The starting design is a 76-residue helical minibinder directed at a bacterial nucleotidyltransferase. Every structure and binding outcome described here comes from computation rather than experiment.

Target sequence: MIIDITPLEKAVARLREGLIRYQQDTADTQIRDGLIQRFEFTYELSHKLLRRWLAATAASPDAIHALTFQDLIRVGNEQGLLRGDWTAWRSYREMRARTSHTYDEDTALQVVAGIPAFLNEAEYLYGKLAERLR

Starting binder: QKKKEELEKLIKKFLKELDGADEEEFRKLFNKFLEEIFEVDDDDGEDELFLEFFELFEEKFEKLWKKYRKKKKKKQ

A model of the two together, with the target as the first chain:
């Protein structure tokens, strides 16, 4: 295998576990902060693997590496790797940027509110990459 | 292989800095870790190291929050 997606599988599983724990005790700020950290890690890994996969399978890898984030999402969506379009992924990027400010209660709650949708996207991406590697 | 050794050194340094960190310092260190790790490496084999480190980070974070909650309860 040229690209190892096992770390994404594990990160997605842990993100789901964190969401389930949070939903059982939404007042626990330790559980909430841990959930946000799992989102951060899974987001970065998802973005990294998407770019690496598209570059590894493209006629011009340099063209893929030069893409803006928005164009990377467009290409990924066109190839069936992403469930969400740019509107969805723009919101996930905004969530990721807000994680620097989750010491603020309202900011932390805004990020957490978007995590279920992001989790579904990360699971979708993993599943599509796994299908392509079979 | 050189990048793997560089990442292992960065991870060890980062784990050491987490000792004694408070809640705000933990958040800053975690964000710094993500920034430095994903900037330095894009090789396949390193993602397992990052996941392993993240699990160790979570363990240290849980211990810190146990102390923090105890301290906050005392003040209330």
């Amino acid at each position: 295998m040229i690209i190892d997606i096992t770390p994404l599988e594990k990160a997605v599983a842990r993100l789901r576990e964190g969401l389930i724990r949070y939903q059982q005790d939404t007042a626990d700020t330790q559980i909430r902060d841990g959930l946000i950290q799992r989102f951060e890690f899974t987001y970065e890994l998802s973005h990294k693997l998407l770019r690496r996969w598209l570059a590894a399978t493209a006629a011009s890898p340099d063209a893929i590496h030069a893409l803006t984030f928005q164009d990377l999402i467009r290409v990924g969506n066109e190839q069936g790797l992403l469930r969400g379009d740019w509107t969805a992924w723009r919101s996930y990027r905004e969530m990721r940027a807000r994680t620097s400010h989750t010491y603020d209660e309202d900011t932390a709650l805004q990020v957490v509110a978007g995590i279920p949708a992001f989790l579904n996207e990360a699971e979708y991406l993993y599943g599509k990459l796994a299908e392509r590697l079979r | 292989q050189k990048k793997k050794e560089e990442l292992e050194k960065l991870i060890k340094k980062f784990l050491k800095e987490l000792d004694g960190a408070d809640e705000e310092e933990f958040r800053k260190l975690f964000n710094k870790f993500l920034e430095e790790i994903f900037e330095v490496d894009d090789d396949d084999g390193e993602d397992e190291l990052f996941l392993e480190f993240f699990e160790l980070f979570e363990e240290k974070f849980e211990k810190l929050w146990k102390k923090y909650r105890k301290k906050k309860k005392k003040k209330q």

The binder lays its second and third helices against a largely helical face of the target. Its Phe30, Leu34, Phe38, Phe50 and Phe54 cover a patch running from the target's Gln37 to Lys48, with Phe41 in the middle. Acidic side chains in the third helix and the loop before it pair with the target's Lys10, Arg14, Arg38, Lys48 and Arg52. At one end, the binder's Glu23 and Arg27 lie near the target's Asp33, and its Trp65 rests on the target's Gln30.

Each mutant is made from, and compared with, the best design so far, called the reference. Replacements are always in the binder.

## Mutant 1: position 34

With tyrosine in place of Leu34, predicted affinity decreases. In the reference, this second-helix leucine lies against the target's Glu40 and Phe41. The mutant cannot be placed reliably on the target, so its contacts are unknown, but a rigid ring may be too bulky for the space.

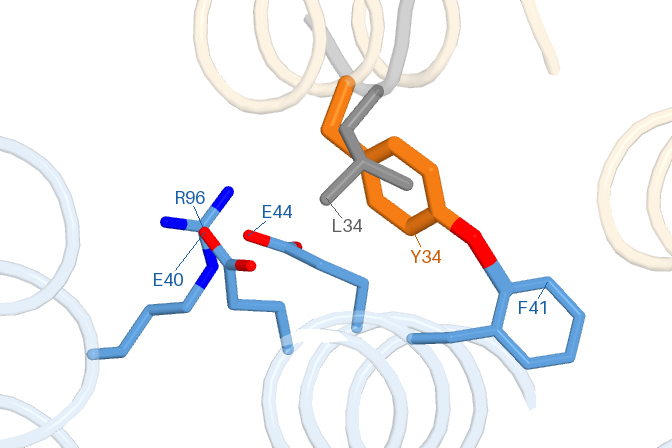
Tyrosine in place of Leu34 near the target's Glu40, Phe41, Glu44 and Arg96, with the old side chain gray, the new one orange and target residues blue. Throughout, dashed lines are the polar contacts of just the one model drawn; the text counts only contacts that most of the models share.

## Mutant 2: position 57

Glutamine in place of Phe57 sends computed binding down. The phenylalanine, in the third helix, only grazes the target's Gln37, and the mutant yields no dependable binding arrangement. So slight a contact hardly explains the result; perhaps the ring helps hold the binder's own helices together.

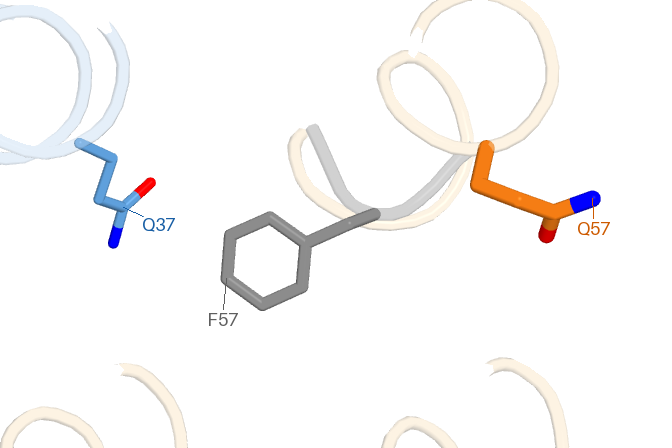
Glutamine in place of Phe57, overlaid on the earlier design's pose, with the target's Gln37.

## Mutant 3: positions 38 and 43

This mutant has methionine in place of Phe38 and serine in place of Asp43, and predicted affinity increases greatly. Phe38, toward the end of the second helix, lay on the target's Glu44, Leu45 and Lys48. Methionine keeps Glu44 and Leu45 and trades Lys48 for Phe41. In the loop, Asp43 only brushed the target's Lys48 and Arg52, whereas Ser43 makes a backbone hydrogen bond to Arg52. The binder's Glu39 also comes up against the target's Glu44, despite their shared charge.

A flexible hydrophobic chain may fit this surface better than a ring, and serine may ease the crowding of charge in a very acidic loop. Neither is tested alone, so the credit cannot be divided. Both are carried forward in the new reference.

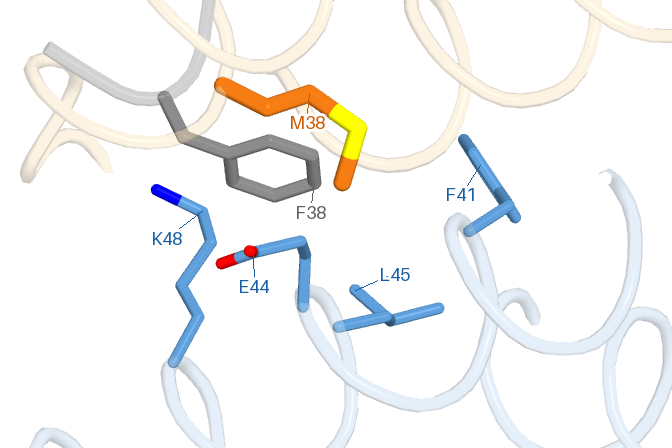
Methionine in place of Phe38, with the target's Phe41, Glu44, Leu45 and Lys48.

## Mutant 4: position 54

Computed binding goes down sharply with histidine in place of Phe54. From the third helix, the phenylalanine spans the target's Gln37, Arg38 and Phe41. The smaller, more polar histidine keeps only Phe41, and the binder's Met38 leaves the target's Phe41 and Leu45. New hydrogen bonds from the binder's Asn31 to the target's Glu40 and Arg96 apparently cannot repay the lost packing.

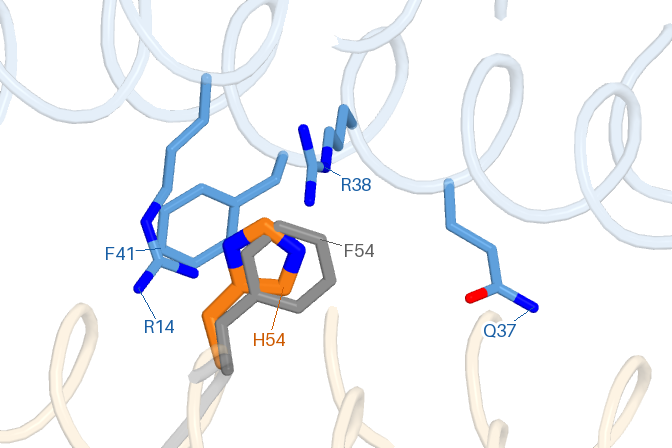
Histidine in place of Phe54, with the target's Arg14, Gln37, Arg38 and Phe41.

## Mutant 5: position 61

Leucine in place of Phe61 brings a large decrease in predicted affinity. Either side chain makes only glancing contact with the target's Gln37, so the direct contacts explain little. The binder's Phe57, a helical turn away, does lose its packing on Gln37, which suggests that the larger ring supports its neighbors.

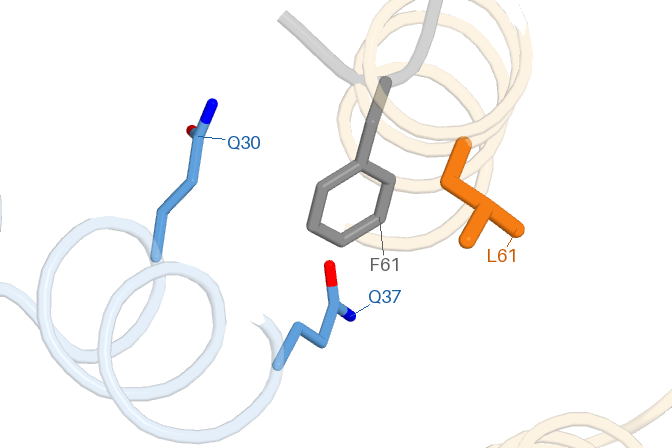
Leucine in place of Phe61, with the target's Gln30 and Gln37.

## Mutant 6: position 31

With lysine in place of Asn31, predicted affinity is essentially unchanged. The asparagine, in the second helix, scarcely reaches the target's Glu40. Lysine forms a salt bridge with it and a hydrogen bond to the backbone of the target's Thr99. The cost of desolvating and ordering a long charged chain may cancel these gains. The reference keeps asparagine.

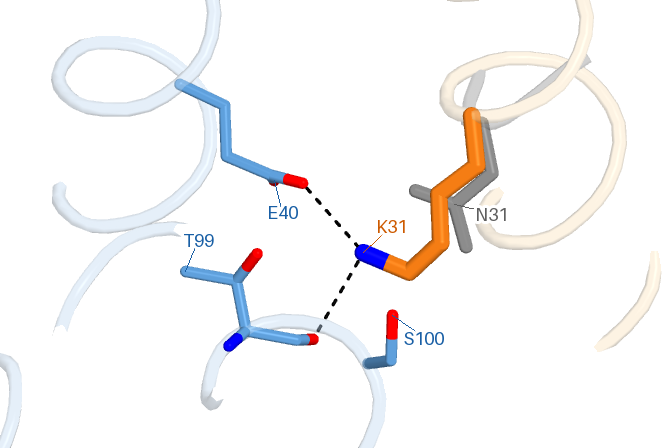
Lysine in place of Asn31, with the target's Glu40, Thr99 and Ser100.

## Mutant 7: positions 34 and 58

Here glutamine in place of Leu34 is combined with isoleucine in place of Glu58, and computed binding goes down steeply. In the reference, Leu34 covers the target's Glu40 and Phe41, while Glu58, in the third helix, forms salt bridges with the target's Arg14 and Arg38. No trustworthy pose emerges for the mutant. A polar group in a hydrophobic spot and a nonpolar group facing arginines are both plausible causes, and this pairing cannot separate them.

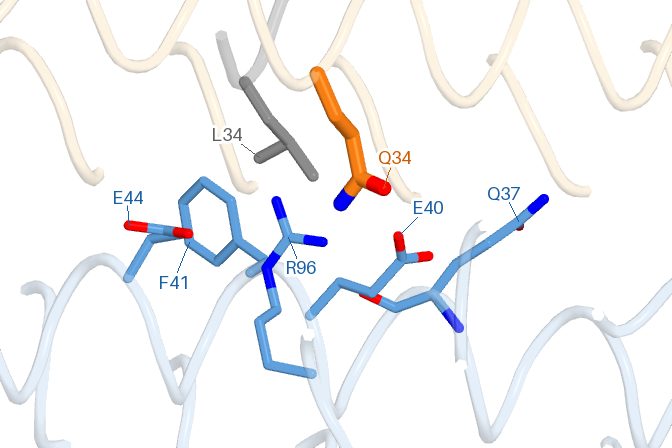
Glutamine in place of Leu34, overlaid on the earlier design's pose, with the target's Gln37, Glu40, Phe41, Glu44 and Arg96.

## Mutant 8: position 30

Predicted affinity decreases markedly with tyrosine in place of Phe30. The new ring still lies on the target's Gln37 and Glu40, and it adds a hydrogen bond to the backbone of Gln37. Farther along the second helix, however, Met38 loses the target's Phe41 and Leu45. Accommodating the hydroxyl may nudge the helix at the expense of packing elsewhere.

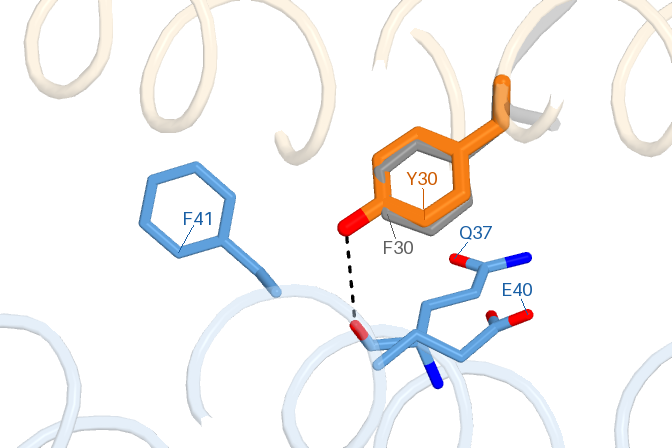
Tyrosine in place of Phe30, with the target's Gln37, Glu40 and Phe41.

## Mutant 9: position 54

Tryptophan takes the place of Phe54, and computed binding goes down by a wide margin. The larger ring keeps the target's Arg38 and Phe41 and reaches Ala11 and Arg14, but gives up Gln37. The binder's Met38 also comes off the target's Phe41, while its Arg27 gains the target's Glu40 and Thr99. Since histidine also lost Gln37, the shape of the ring seems to matter more than its reach.

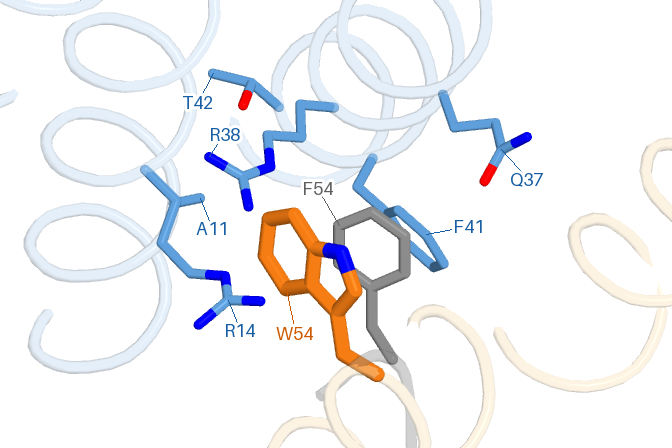
Tryptophan in place of Phe54, with the target's Ala11, Arg14, Gln37, Arg38, Phe41 and Thr42.

## Mutant 10: position 58

For phenylalanine in place of Glu58, predicted affinity decreases substantially. The carboxylate that paired with the target's Arg14 and Arg38 is gone, and the prediction settles on no reliable complex. This time position 58 changes alone, supporting the inference that these arginines need an acidic partner.

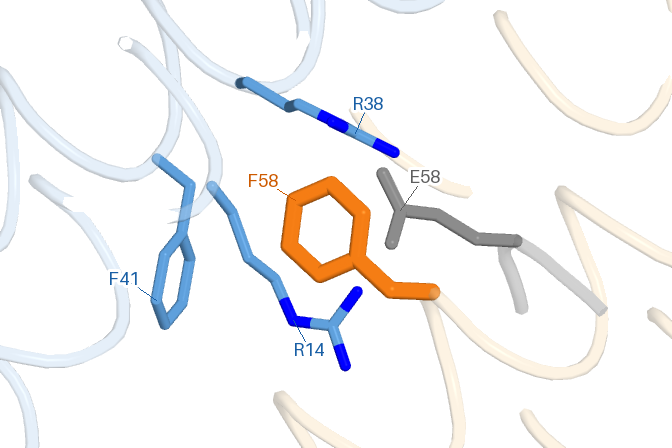
Phenylalanine in place of Glu58, with the target's Arg14, Arg38 and Phe41.

## Mutant 11: position 47

Proline in place of Asp47 drives computed binding far down. Near the start of the third helix, the aspartate nestles against the target's Pro7, Leu45 and Lys48 and forms salt bridges with Lys48 and Arg52. Proline touches Pro7 and Arg52 but offers no charge, and a salt bridge gained between the binder's Glu55 and the target's Arg14 does not compensate. Lost charge pairing is the likely cause, though proline's constrained backbone may contribute.

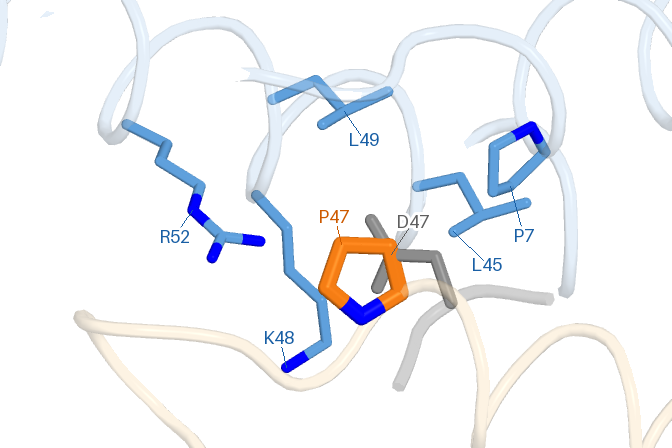
Proline in place of Asp47, with the target's Pro7, Leu45, Lys48, Leu49 and Arg52.

## Mutant 12: positions 30 and 34

With isoleucine in place of both Phe30 and Leu34, predicted affinity decreases sharply. Where Phe30 packed on the target's Gln37 and Glu40, Ile30 only skims them and Asp33. Ile34 keeps the target's Glu40 but exchanges Phe41 for Glu44. The binder's Arg27 again picks up the target's Glu40 and Thr99. These beta-branched side chains seem to fill the interface poorly, though either replacement could be chiefly responsible.

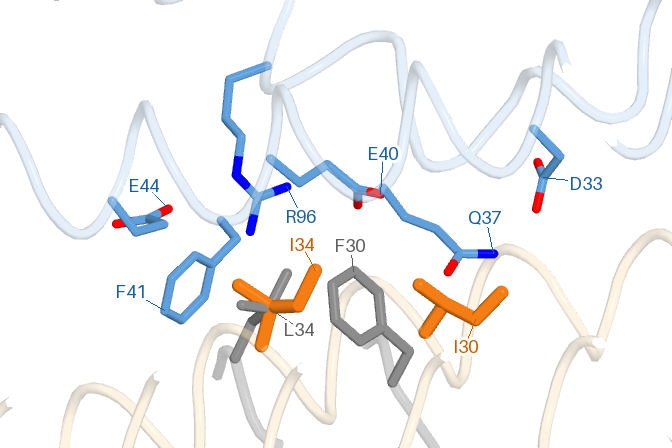
Isoleucines in place of Leu34 and Phe30, with the target's Asp33, Gln37, Glu40, Phe41, Glu44 and Arg96.

## Mutant 13: position 44

Glutamine in place of Asp44 leaves computed binding about level. This loop aspartate rests on the target's Arg52 and forms a salt bridge with it, whereas glutamine merely brushes the target's Ile2. The bridge appears dispensable, perhaps because the binder's Asp47 also serves Arg52. The reference stays as it is.

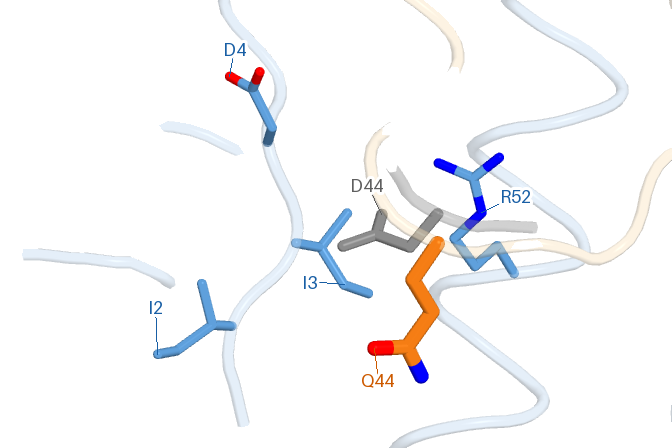
Glutamine in place of Asp44, with the target's Ile2, Ile3, Asp4 and Arg52.

## Mutant 14: position 54

Putting tyrosine in place of Phe54 greatly decreases predicted affinity. The ring holds on to the target's Arg38 and Phe41 but, like histidine and tryptophan, loses Gln37. The binder's Arg27 also moves from the target's Asp33 to Glu40. Even an added hydroxyl seems enough to upset the fit here.

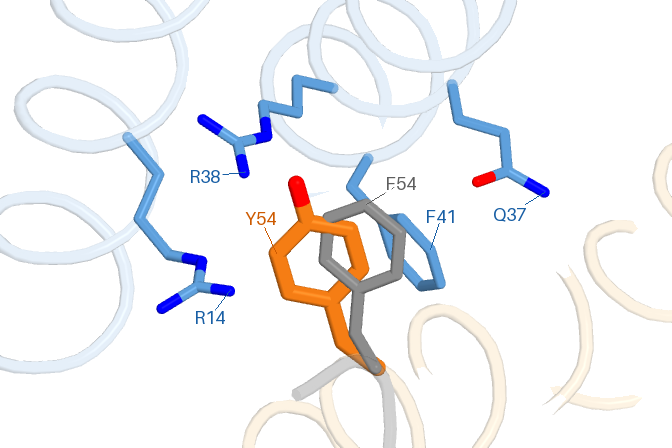
Tyrosine in place of Phe54, with the target's Arg14, Gln37, Arg38 and Phe41.

## Mutant 15: position 51

Computed binding goes down heavily with arginine in place of Leu51. The leucine, in the third helix, lies against the target's Lys10 and Phe41. Arginine instead forms a salt bridge with the target's Asp4 and rests on Thr6 and Pro7, and the binder shifts on the target. The new charge pair is probably a poor exchange for hydrophobic cover over Phe41.

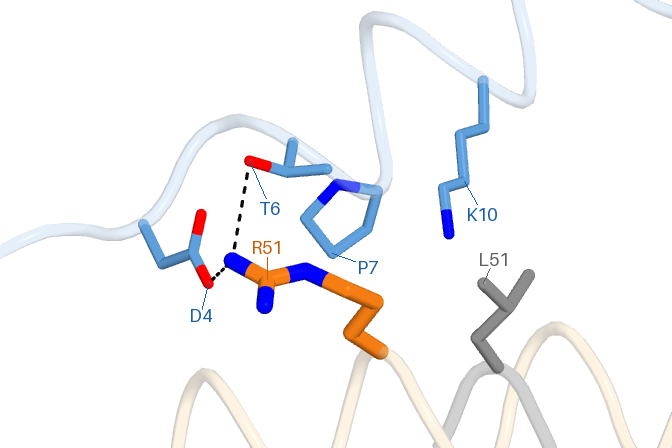
Arginine in place of Leu51, with the old binder overlaid on the new pose and the target's Asp4, Thr6, Pro7 and Lys10 drawn.

## Mutant 16: position 23

With methionine in place of Glu23, predicted affinity increases greatly. The glutamate, early in the second helix, put a negative charge near the target's Asp33. Methionine makes no consistent contact with the target, so the benefit plausibly comes from removing that repulsion.

Other contacts rearrange. The binder's Phe26 settles on the target's Gln37, and its Met38 leaves the target's Phe41 and Glu44. The binder's Arg27 swaps the target's Asp33 for a salt bridge with Glu40 and a hydrogen bond to the Thr99 backbone. Those Arg27 contacts also appeared in poorer mutants, so they cannot by themselves explain the gain. Met23 joins Met38 and Ser43 in the new reference.

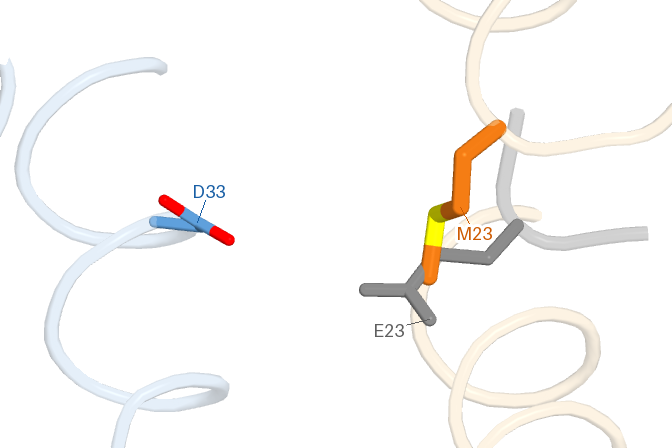
Methionine in place of Glu23, with the target's Asp33.

## Mutant 17: position 54

Histidine in place of Phe54, now on the Met23 background, sends computed binding steeply down. As before, it keeps the target's Phe41 and loses Gln37 and Arg38. The binder also shifts, its Asn31 leaving the target's Ser100 and its Phe33 leaving the target's Phe41. The preference for phenylalanine thus holds in both backgrounds.

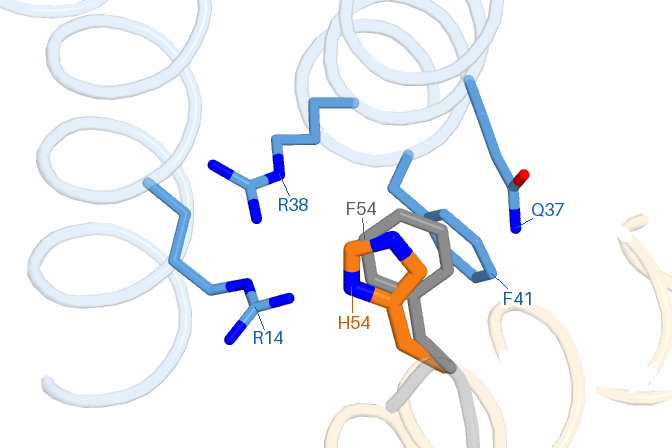
Histidine in place of Phe54, with the target's Arg14, Gln37, Arg38 and Phe41.

## Mutant 18: positions 54 and 65

Lysine in place of Phe54, together with tyrosine in place of Trp65, gives a large decrease in predicted affinity. Lys54 still touches the target's Phe41, but loses Gln37 and Arg38 and brings a positive charge near Arg14. Trp65, late in the third helix, lay on the target's Thr29 and Gln30; tyrosine lies on Asp28, Gln30 and Ile31 and hydrogen-bonds to Asp28. The whole binder moves as well. Earlier results make position 54 the stronger suspect, but the effect of Tyr65 alone is unknown.

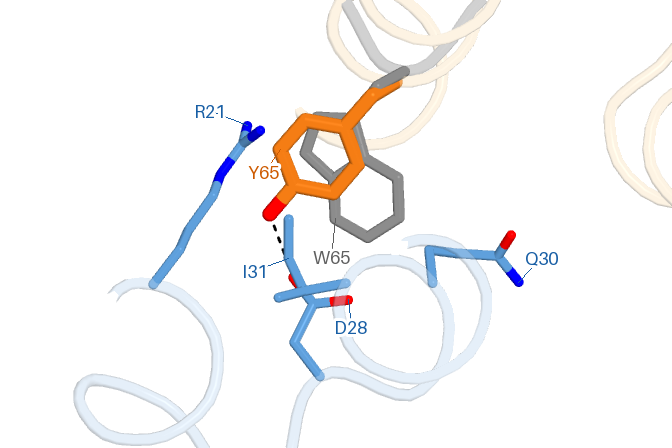
Tyrosine in place of Trp65, with the old binder overlaid on the new pose and the target's Arg21, Asp28, Gln30 and Ile31 drawn.

## The resulting design

The best design overall is mutant 16, with methionine in place of Glu23, methionine in place of Phe38 and serine in place of Asp43. Its predicted affinity is far above that of the starting design, and its interface is modelled with confidence.

Final binder: QKKKEELEKLIKKFLKELDGADMEEFRKLFNKFLEEIMEVDDSDGEDELFLEFFELFEEKFEKLWKKYRKKKKKKQ

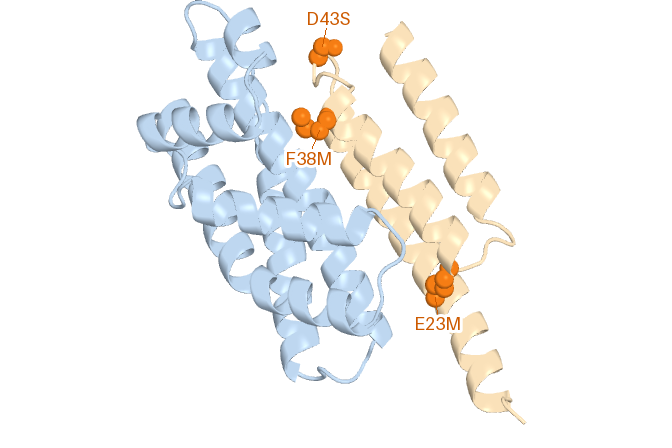
The whole final complex, with the target pale blue, the binder pale orange and the side chains that differ from the start as orange spheres.

## What this target wants

The predictions favor a closely fitted hydrophobic surface around the target's Phe41 and Gln37. In the final model, the binder's Phe33, Leu34, Ile37, Phe50, Leu51 and Phe54 meet Phe41, while its Phe26, Phe30, Phe54 and Phe61 meet Gln37. Phenylalanine is preferred to everything tried at 30, 54, 57 and 61, and leucine at 34 and 51. Methionine at 38, which ends up against the target's His47 and Lys48, is favored in combination with serine at 43.

Around this core, the predictions favor acidic side chains at binder position 58, facing the target's Arg14 and Arg38, and at 47, beside the target's Lys48. They prefer uncharged methionine to glutamate at 23, near the target's Asp33. Positions 31 and 44 look more tolerant, since gaining a salt bridge at one or losing it at the other barely changes computed binding.

The changes to avoid, on these predictions, are enlarging or shrinking the core rings, adding polar groups to the core, and removing the acids at 47 and 58. An extra hydrogen bond or salt bridge is not expected to pay when it disturbs the central packing.